# Reshaping a minibinder for a sponge beta helix

A site made largely of beta strands poses a double chemical problem: its exposed backbone needs hydrogen-bond partners, and its side chains need neighbours of suitable size and polarity. The target here, a right-handed beta helix domain-containing protein from Amphimedon queenslandica, mixes hydrophobic strand residues with polar and acidic loops.

Target sequence: MAELIKLDNAKGLFISGYNNFSHNFGSIFGITNTIIHLNGQLNIIGNNGYMGTGFKVQGLSYFLLSNGLNATFINNTALTIGSAIYAIADDDFENCMFQINAQNITNIKVKLINNTASEV

Starting minibinder, 74 residues: MNLELEVSSDGEVIIRGDDGRELRAHINDPSLTELRKELPISSSDDSPREAEVRLRLTPDGNLRIKFRGDVLRF

A model of the two together, with the target as the first chain:
Amino acid sequence: MAELIKLDNAKGLFISGYNNFSHNFGSIFGITNTIIHLNGQLNIIGNNGYMGTGFKVQGLSYFLLSNGLNATFINNTALTIGSAIYAIADDDFENCMFQINAQNITNIKVKLINNTASEV
Amino acid sequence: MNLELEVSSDGEVIIRGDDGRELRAHINDPSLTELRKELPISSSDDSPREAEVRLRLTPDGNLRIKFRGDVLRF
């Protein structure tokens, strides 16, 4: 099993500053019922895994984007689904993938480039 | 999948899909209570599909961006 950081029902996952996750095997973050706070520079590049090689997100979870976030997910490959980000969604309106505080808008950029899922 | 999300400090929100089609809105747009658009976003599984992108400004002042496609359902 490759590296996995797992959070379930935590107060929050906070990723800030400069973070580069490259060429890993497996999922970097497995997140359930936890808000994922992103800011700063986040690069998730060239990772391979079963699903959600960057983030595998479940339950009442979402990404809260702030403070000039620049997030880049490039060339990640999953054996099944969710090459860069796997998020379990249903028909519920309340599933939210990204959230931004509209009262404190900053420059935010998220790019997902050339991420593929394949059948096995 | 190719997806770009940009939010500028002056409140412009842009979401672009695979072929350059985009959803563009401003945070102060009266119609932003709920916007929906199908964008050509490559599937993360075995077949590409369009995904519905929804923008909603909540009463408590949060901009929510949701992506919905058949391949994300379990």

None of these binders was made or assayed, so all structures and outcomes are computed predictions. Each design was compared with the parent sequence, meaning the best so far, and its substitutions were carried forward only if it ranked higher.

## 1. D60Q, N62H and R73K

Binder D60 grazed target Q103, N62 rested on target Q99, and R73 had no steady partner. The predicted effect on binding was essentially nil. Q60 and H62 behaved like their predecessors, while K73 reached target I81 and V120. Nearby backbone hydrogen bonds also appeared, without evident benefit.

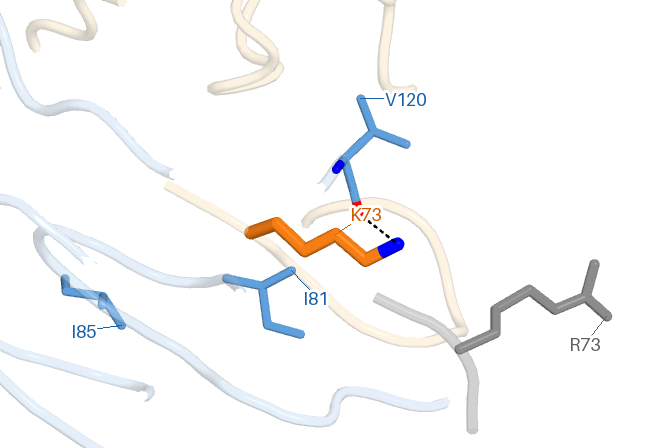
R73K beside target I81, I85 and V120, with the old binder overlaid on the new pose (old side chain gray, new orange, target blue). The close-ups each come from a single predicted structure, whose polar contacts are dashed; the text follows the consensus of the predictions, so the two can differ.

## 2. S43E, L72V and F74L

Binder S43, in a loop, and F74, on the last strand, lacked steady contacts, while L72 skimmed target A87 to A89. The variant was a stronger predicted hit and became the parent sequence.

E43 hydrogen-bonded to target G82, S83 and A117. V72 and L74 paired with the target backbone at A87 and S83 to I85, and packed against target M97 and L112, respectively. Glutamate probably anchored the loop while smaller hydrophobic residues let the strand settle, though their contributions were not separated.

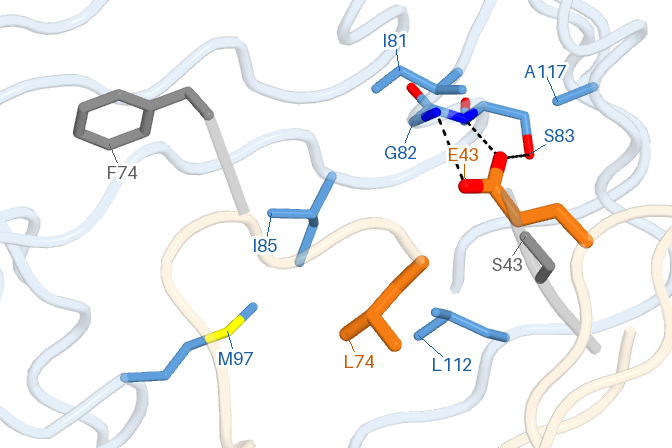
F74L and S43E near target G82, S83, I85, L112 and A117, with the old binder overlaid on the new pose.

## 3. L5A, D60L and R73L

Binder L5, on the first strand, lay against target F98 and V110. D60 grazed target Q103, and R73 touched target I81 and formed a salt bridge with E119. Once the substitutions were introduced, the modelled interaction weakened greatly. No reliable pose emerged, so lost hydrophobic packing at binder position 5 is only a plausible explanation.

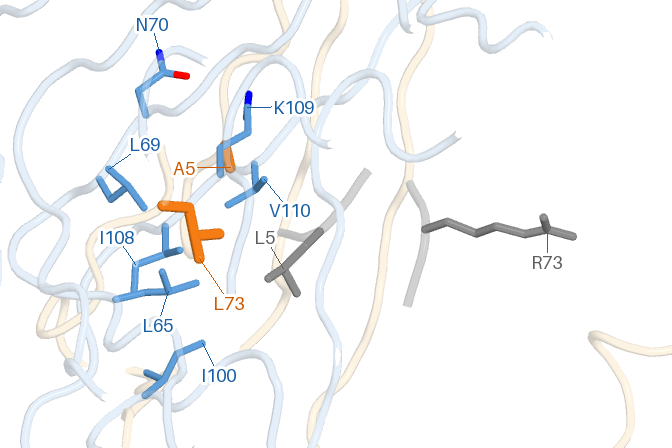
R73L and L5A overlaid on the earlier pose, with target residues including I100, I108, K109 and V110.

## 4. L3F, E6A and R64W

Binder L3 contacted target L112, E6 met target K109, and R64 touched target C96 and Q99. This form was predicted to perform on a par with the parent sequence. F3 kept leucine's contacts, A6 largely let go, and W64 lay against target Y62, M97 and Q99. These positions seemed tolerant, although gains and losses may have cancelled.

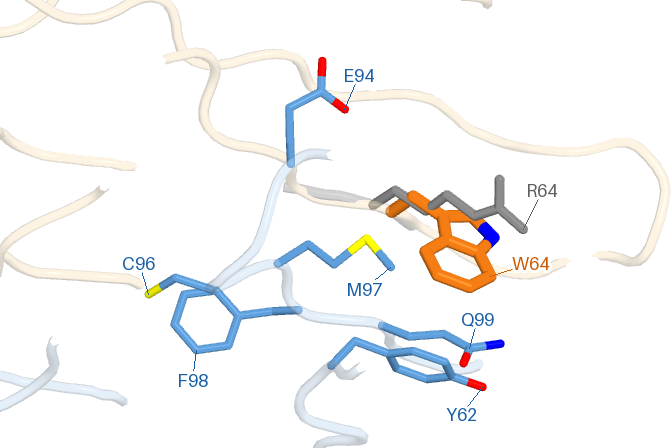
R64W among target Y62, E94, C96, M97, F98 and Q99.

## 5. D45P, R64Q and K66I

Binder D45 had no steady partner. On the sixth strand, R64 hydrogen-bonded to target Q99, and K66 to the target backbone at D92, F93 and N95. Together the substitutions improved predicted binding, and all were carried forward.

P45 remained out of contact, Q64 preserved arginine's contacts, and I66 packed against target E94 and C96. Binder R54 gained a salt bridge to target E94. Isoleucine favors strand geometry, which may have helped, as might a loop stiffened by proline.

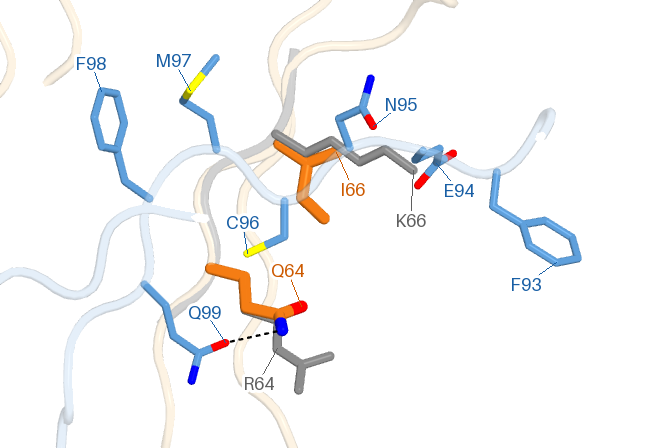
K66I and R64Q along target residues F93 to Q99.

## 6. E43I, L57I and N62H

Binder E43 hydrogen-bonded to target G82, S83 and A117, L57 brushed target A102, and N62 rested on target Q99. This binder was a far weaker predicted hit than the parent sequence. I43 lost steady contact, I57 changed little, and H62 shifted to target I100 and N101. Isoleucine's side chain cannot form hydrogen bonds, which probably released the loop.

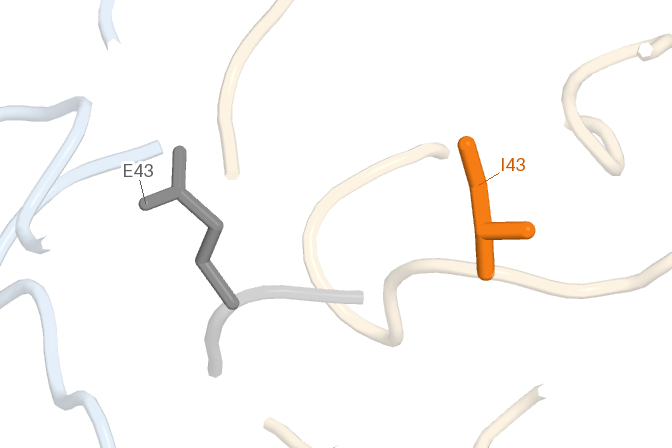
E43I, with the old binder overlaid on the new pose and no target residue close enough to draw.

## 7. L3F and E43T

Binder L3 paired with the backbone of target L112, while E43 engaged target I81 to S83 and A117. With both substitutions in place, the computed interaction weakened. F3 packed against target F98 and L112, but T43 only grazed target A117. Since design 4 had tolerated L3F, the likelier cause was threonine's shorter, uncharged side chain.

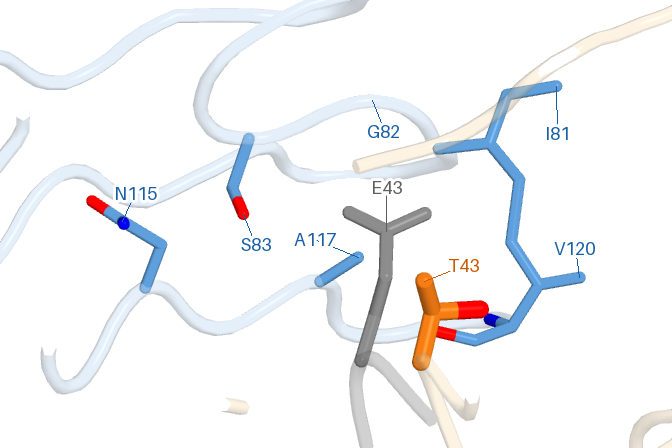
E43T near target I81, G82, S83, N115 and A117.

## 8. M1F, E43D and R73L

Binder M1 touched target L112, N114 and N115, E43 held target G82 and S83, and R73 paired with target E119. This form was predicted to perform far worse than the parent sequence.

F1 retained only a backbone bond to target N114, and L73 lost the salt bridge while touching target I81 and Y86. D43 preserved glutamate's hydrogen bonds, so the damage may have arisen at the other positions, or from a cost of shortening that the contacts did not reveal.

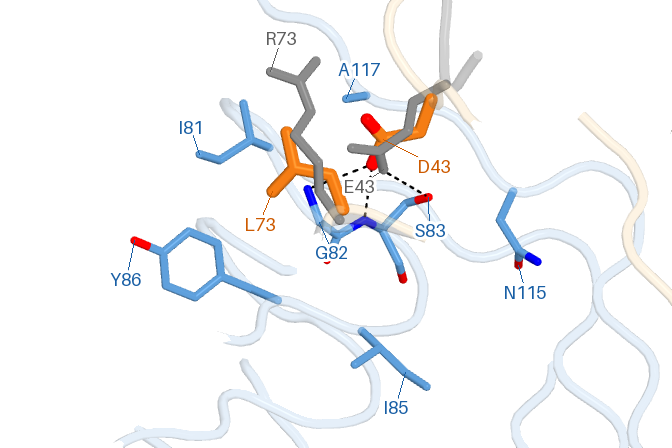
E43D and R73L near target I81, G82, S83, Y86 and A117.

## 9. E43S and I66V

Binder E43 bonded to target G82, S83 and A117, and I66 lay against target E94 and C96. The pair of substitutions reduced predicted binding. S43 merely skimmed target N115 to A117, and V66 kept only target E94. Serine is polar but was probably too short to replace glutamate, and valine's reduced packing may have added to the loss.

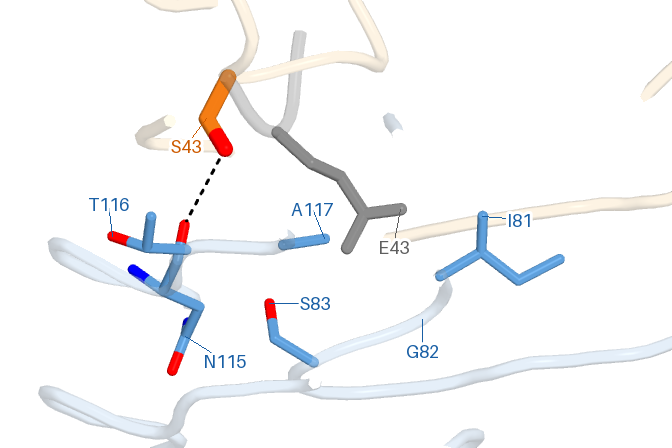
E43S near target I81 to S83 and N115 to A117.

## 10. L5V, I65Y and L74Y

Binder L5 and I65 both packed against target F98, and L74 against target L112. The variant was a much weaker hit than the parent sequence in the predictions. V5 kept its backbone bond but lost its packing, Y65 moved to target I100, and both tyrosines lost their backbone pairing. Bulky rings bearing hydroxyls probably fitted poorly where aliphatic side chains had sat.

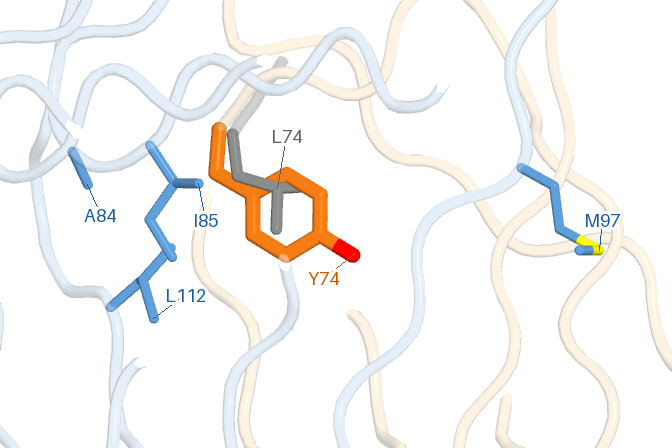
L74Y beside target A84, I85, M97 and L112.

## 11. M1N and E43L

Binder M1 lay on target L112 and paired with N114 and N115, while E43 held target G82, S83 and A117. After these substitutions, the modelled interaction weakened sharply. N1 made only glancing contact and L43 no steady contact. Each exchange plausibly mismatched its surroundings, offering an amide to a hydrophobic patch and a hydrocarbon to polar groups.

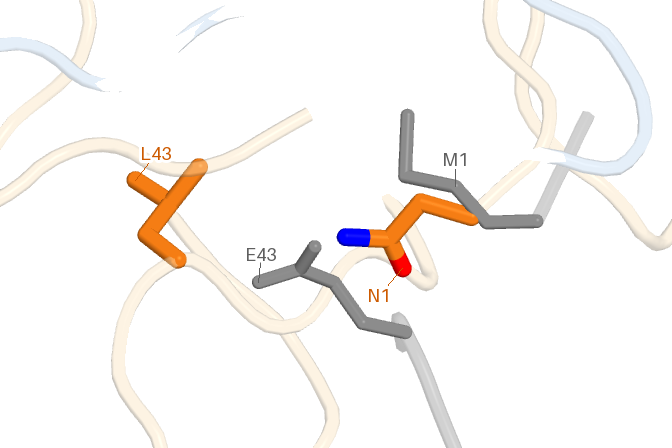
E43L and M1N, with the old binder overlaid on the new pose and no target residue near enough to show.

## 12. V71K and R73A

Binder V71 rested on target Y86 and I88, while R73 touched target I81 and paired with E119. This form was predicted to perform better than the parent sequence and replaced it.

K71 still met target I88, and A73 fitted against target I81 and Y86. Binder R56 gained a salt bridge to target E94, and G69 a backbone bond to target N95. Arginine's salt bridge was thus dispensable here, perhaps because the new pair let the strand seat more comfortably.

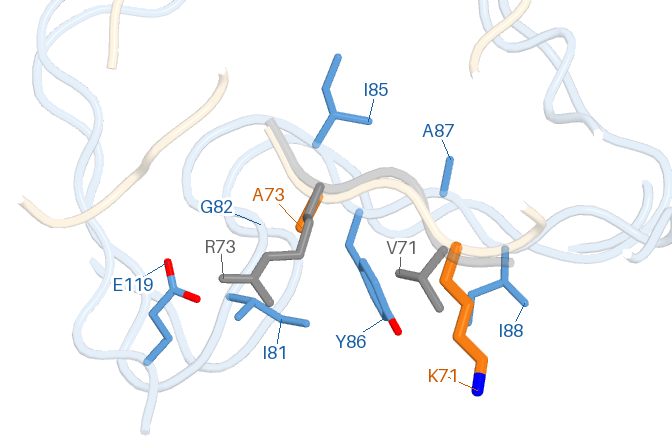
R73A and V71K near target I81, Y86, I88 and E119.

## 13. E4D, F67T and G69N

Binder E4 touched target K111, F67 covered target M97 and F98, and G69 bonded to the target backbone at F93 and N95. The substitutions greatly reduced predicted binding. D4 gained a salt bridge to target K111, but T67 lost the hydrophobic packing and N69 the backbone bonds. The aromatic ring, glycine's ability to turn tightly, or both probably mattered.

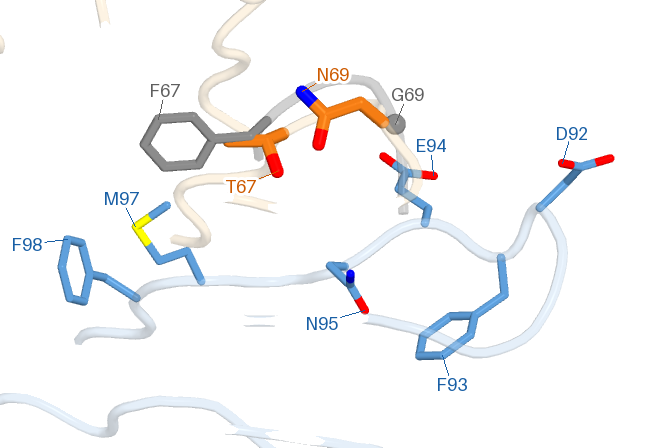
F67T and G69N near target D92 to N95, M97 and F98.

## 14. E4R and Q64N

Binder E4 lay against target K111, and Q64 against target Q99. The result was a weaker predicted hit than the parent sequence. R4 stayed on target K111, while N64 touched target M97 and hydrogen-bonded to Q99. Binder I65 lost its packing on target F98, and R56 its salt bridge. Those losses, or placing arginine beside a lysine, could explain the decline.

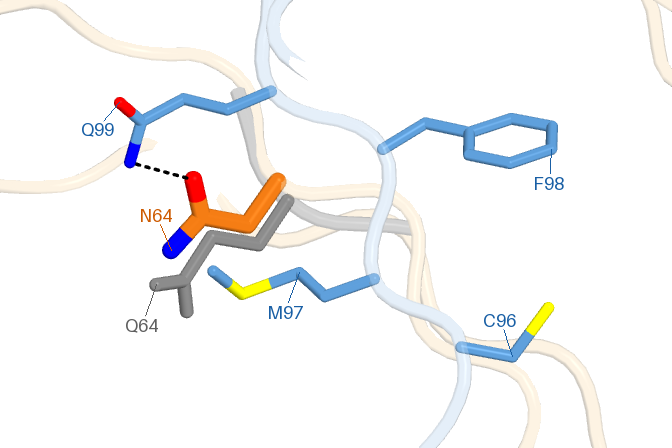
Q64N beside target C96, M97, F98 and Q99.

## 15. N62Q and D70S

Binder N62 skimmed target Q99 to A102, and D70 sat near the like-charged target D92. With both replaced, the predicted interaction persisted essentially unaltered. Q62 remained peripheral, and S70 kept the backbone bonds to target A89 and N95. Removing the charge brought no clear benefit, suggesting that this position worked mainly through its backbone.

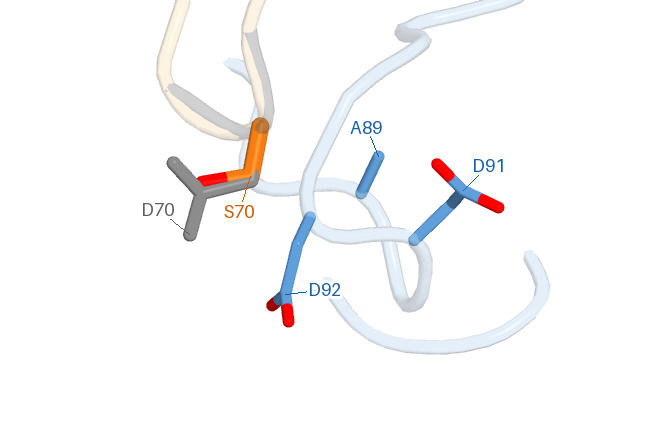
D70S beside target A89, D91 and D92.

## 16. E43H, L63I and I66Q

Binder E43 held target G82, S83 and A117, L63 paired with target I100, and I66 touched target E94 and C96. This form was predicted to fare far worse than the parent sequence. I63 broadened its packing, but H43 disengaged, Q66 shifted to target M97, and the salt bridges to target E94 vanished. Losing glutamate again seemed costly, though I66Q may have contributed.

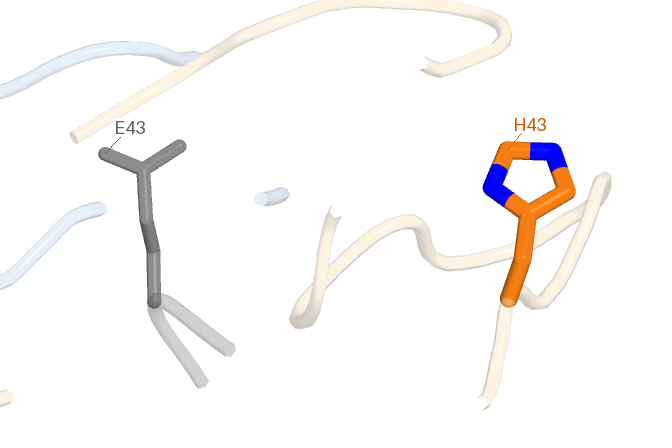
E43H, with the old binder overlaid on the new pose and no target residue within drawing distance.

## 17. N2S and V72I

Binder N2 hydrogen-bonded to the backbone of target N114, while V72 paired with target A87 and touched N95 and M97. The substitutions did essentially nothing to predicted binding. S2 only brushed target L112, and I72 reproduced valine's contacts. The lost hydrogen bond seemed to matter little, and there was apparently room for a slightly larger branched residue.

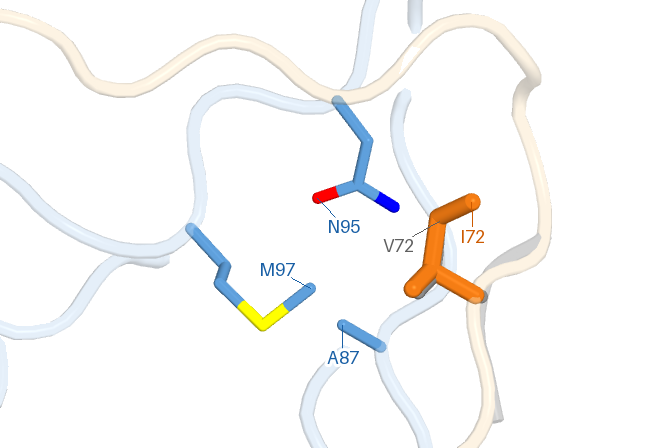
V72I beside target A87, N95 and M97.

## What the predictions favor

Design 12 was the best overall, with a confidently modelled interface and far better predicted binding than the start. It carried S43E, D45P, R64Q, K66I, V71K, L72V, R73A and F74L.

Final sequence: MNLELEVSSDGEVIIRGDDGRELRAHINDPSLTELRKELPISESPDSPREAEVRLRLTPDGNLQIIFRGDKVAL

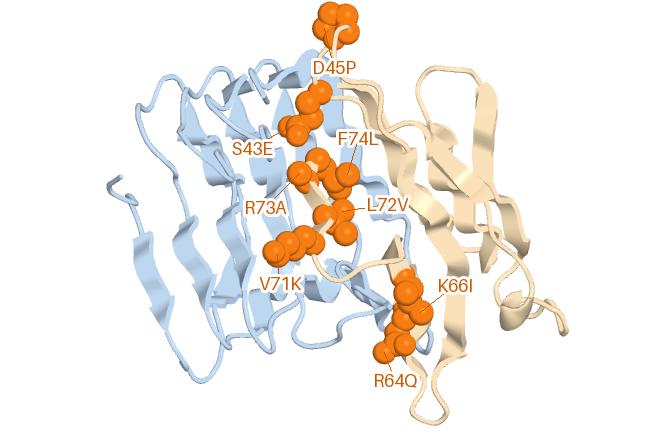
The final complex, with the target pale blue, the binder pale orange and side chains that differ from the start as orange spheres.

The predictions favor a binder whose first, sixth and last strands pair with the target backbone and bring well-sized hydrophobic side chains. Binder L5, I65 and F67 gathered around target F98, and L63 met target I100. Binder M1, L3 and L74 covered target L112, while valine or isoleucine at 72 suited target M97.

Around that core, they favor glutamate at binder position 43, hydrogen-bonded to target G82 and S83. Every design that replaced it ranked lower, although each also carried other substitutions. The best design further combined Q64, I66, K71 and a small A73, with binder R54 and R56 facing target E94. Binder positions 2, 6, 62 and 70 appeared more forgiving.

The predictions argue against shrinking binder L5 or F67, placing tyrosine at 65 or 74, or replacing M1, E43 or G69, with the caution that these changes were judged in groups. An added salt bridge or hydrophobic contact did not rescue designs that lost core packing or backbone pairing.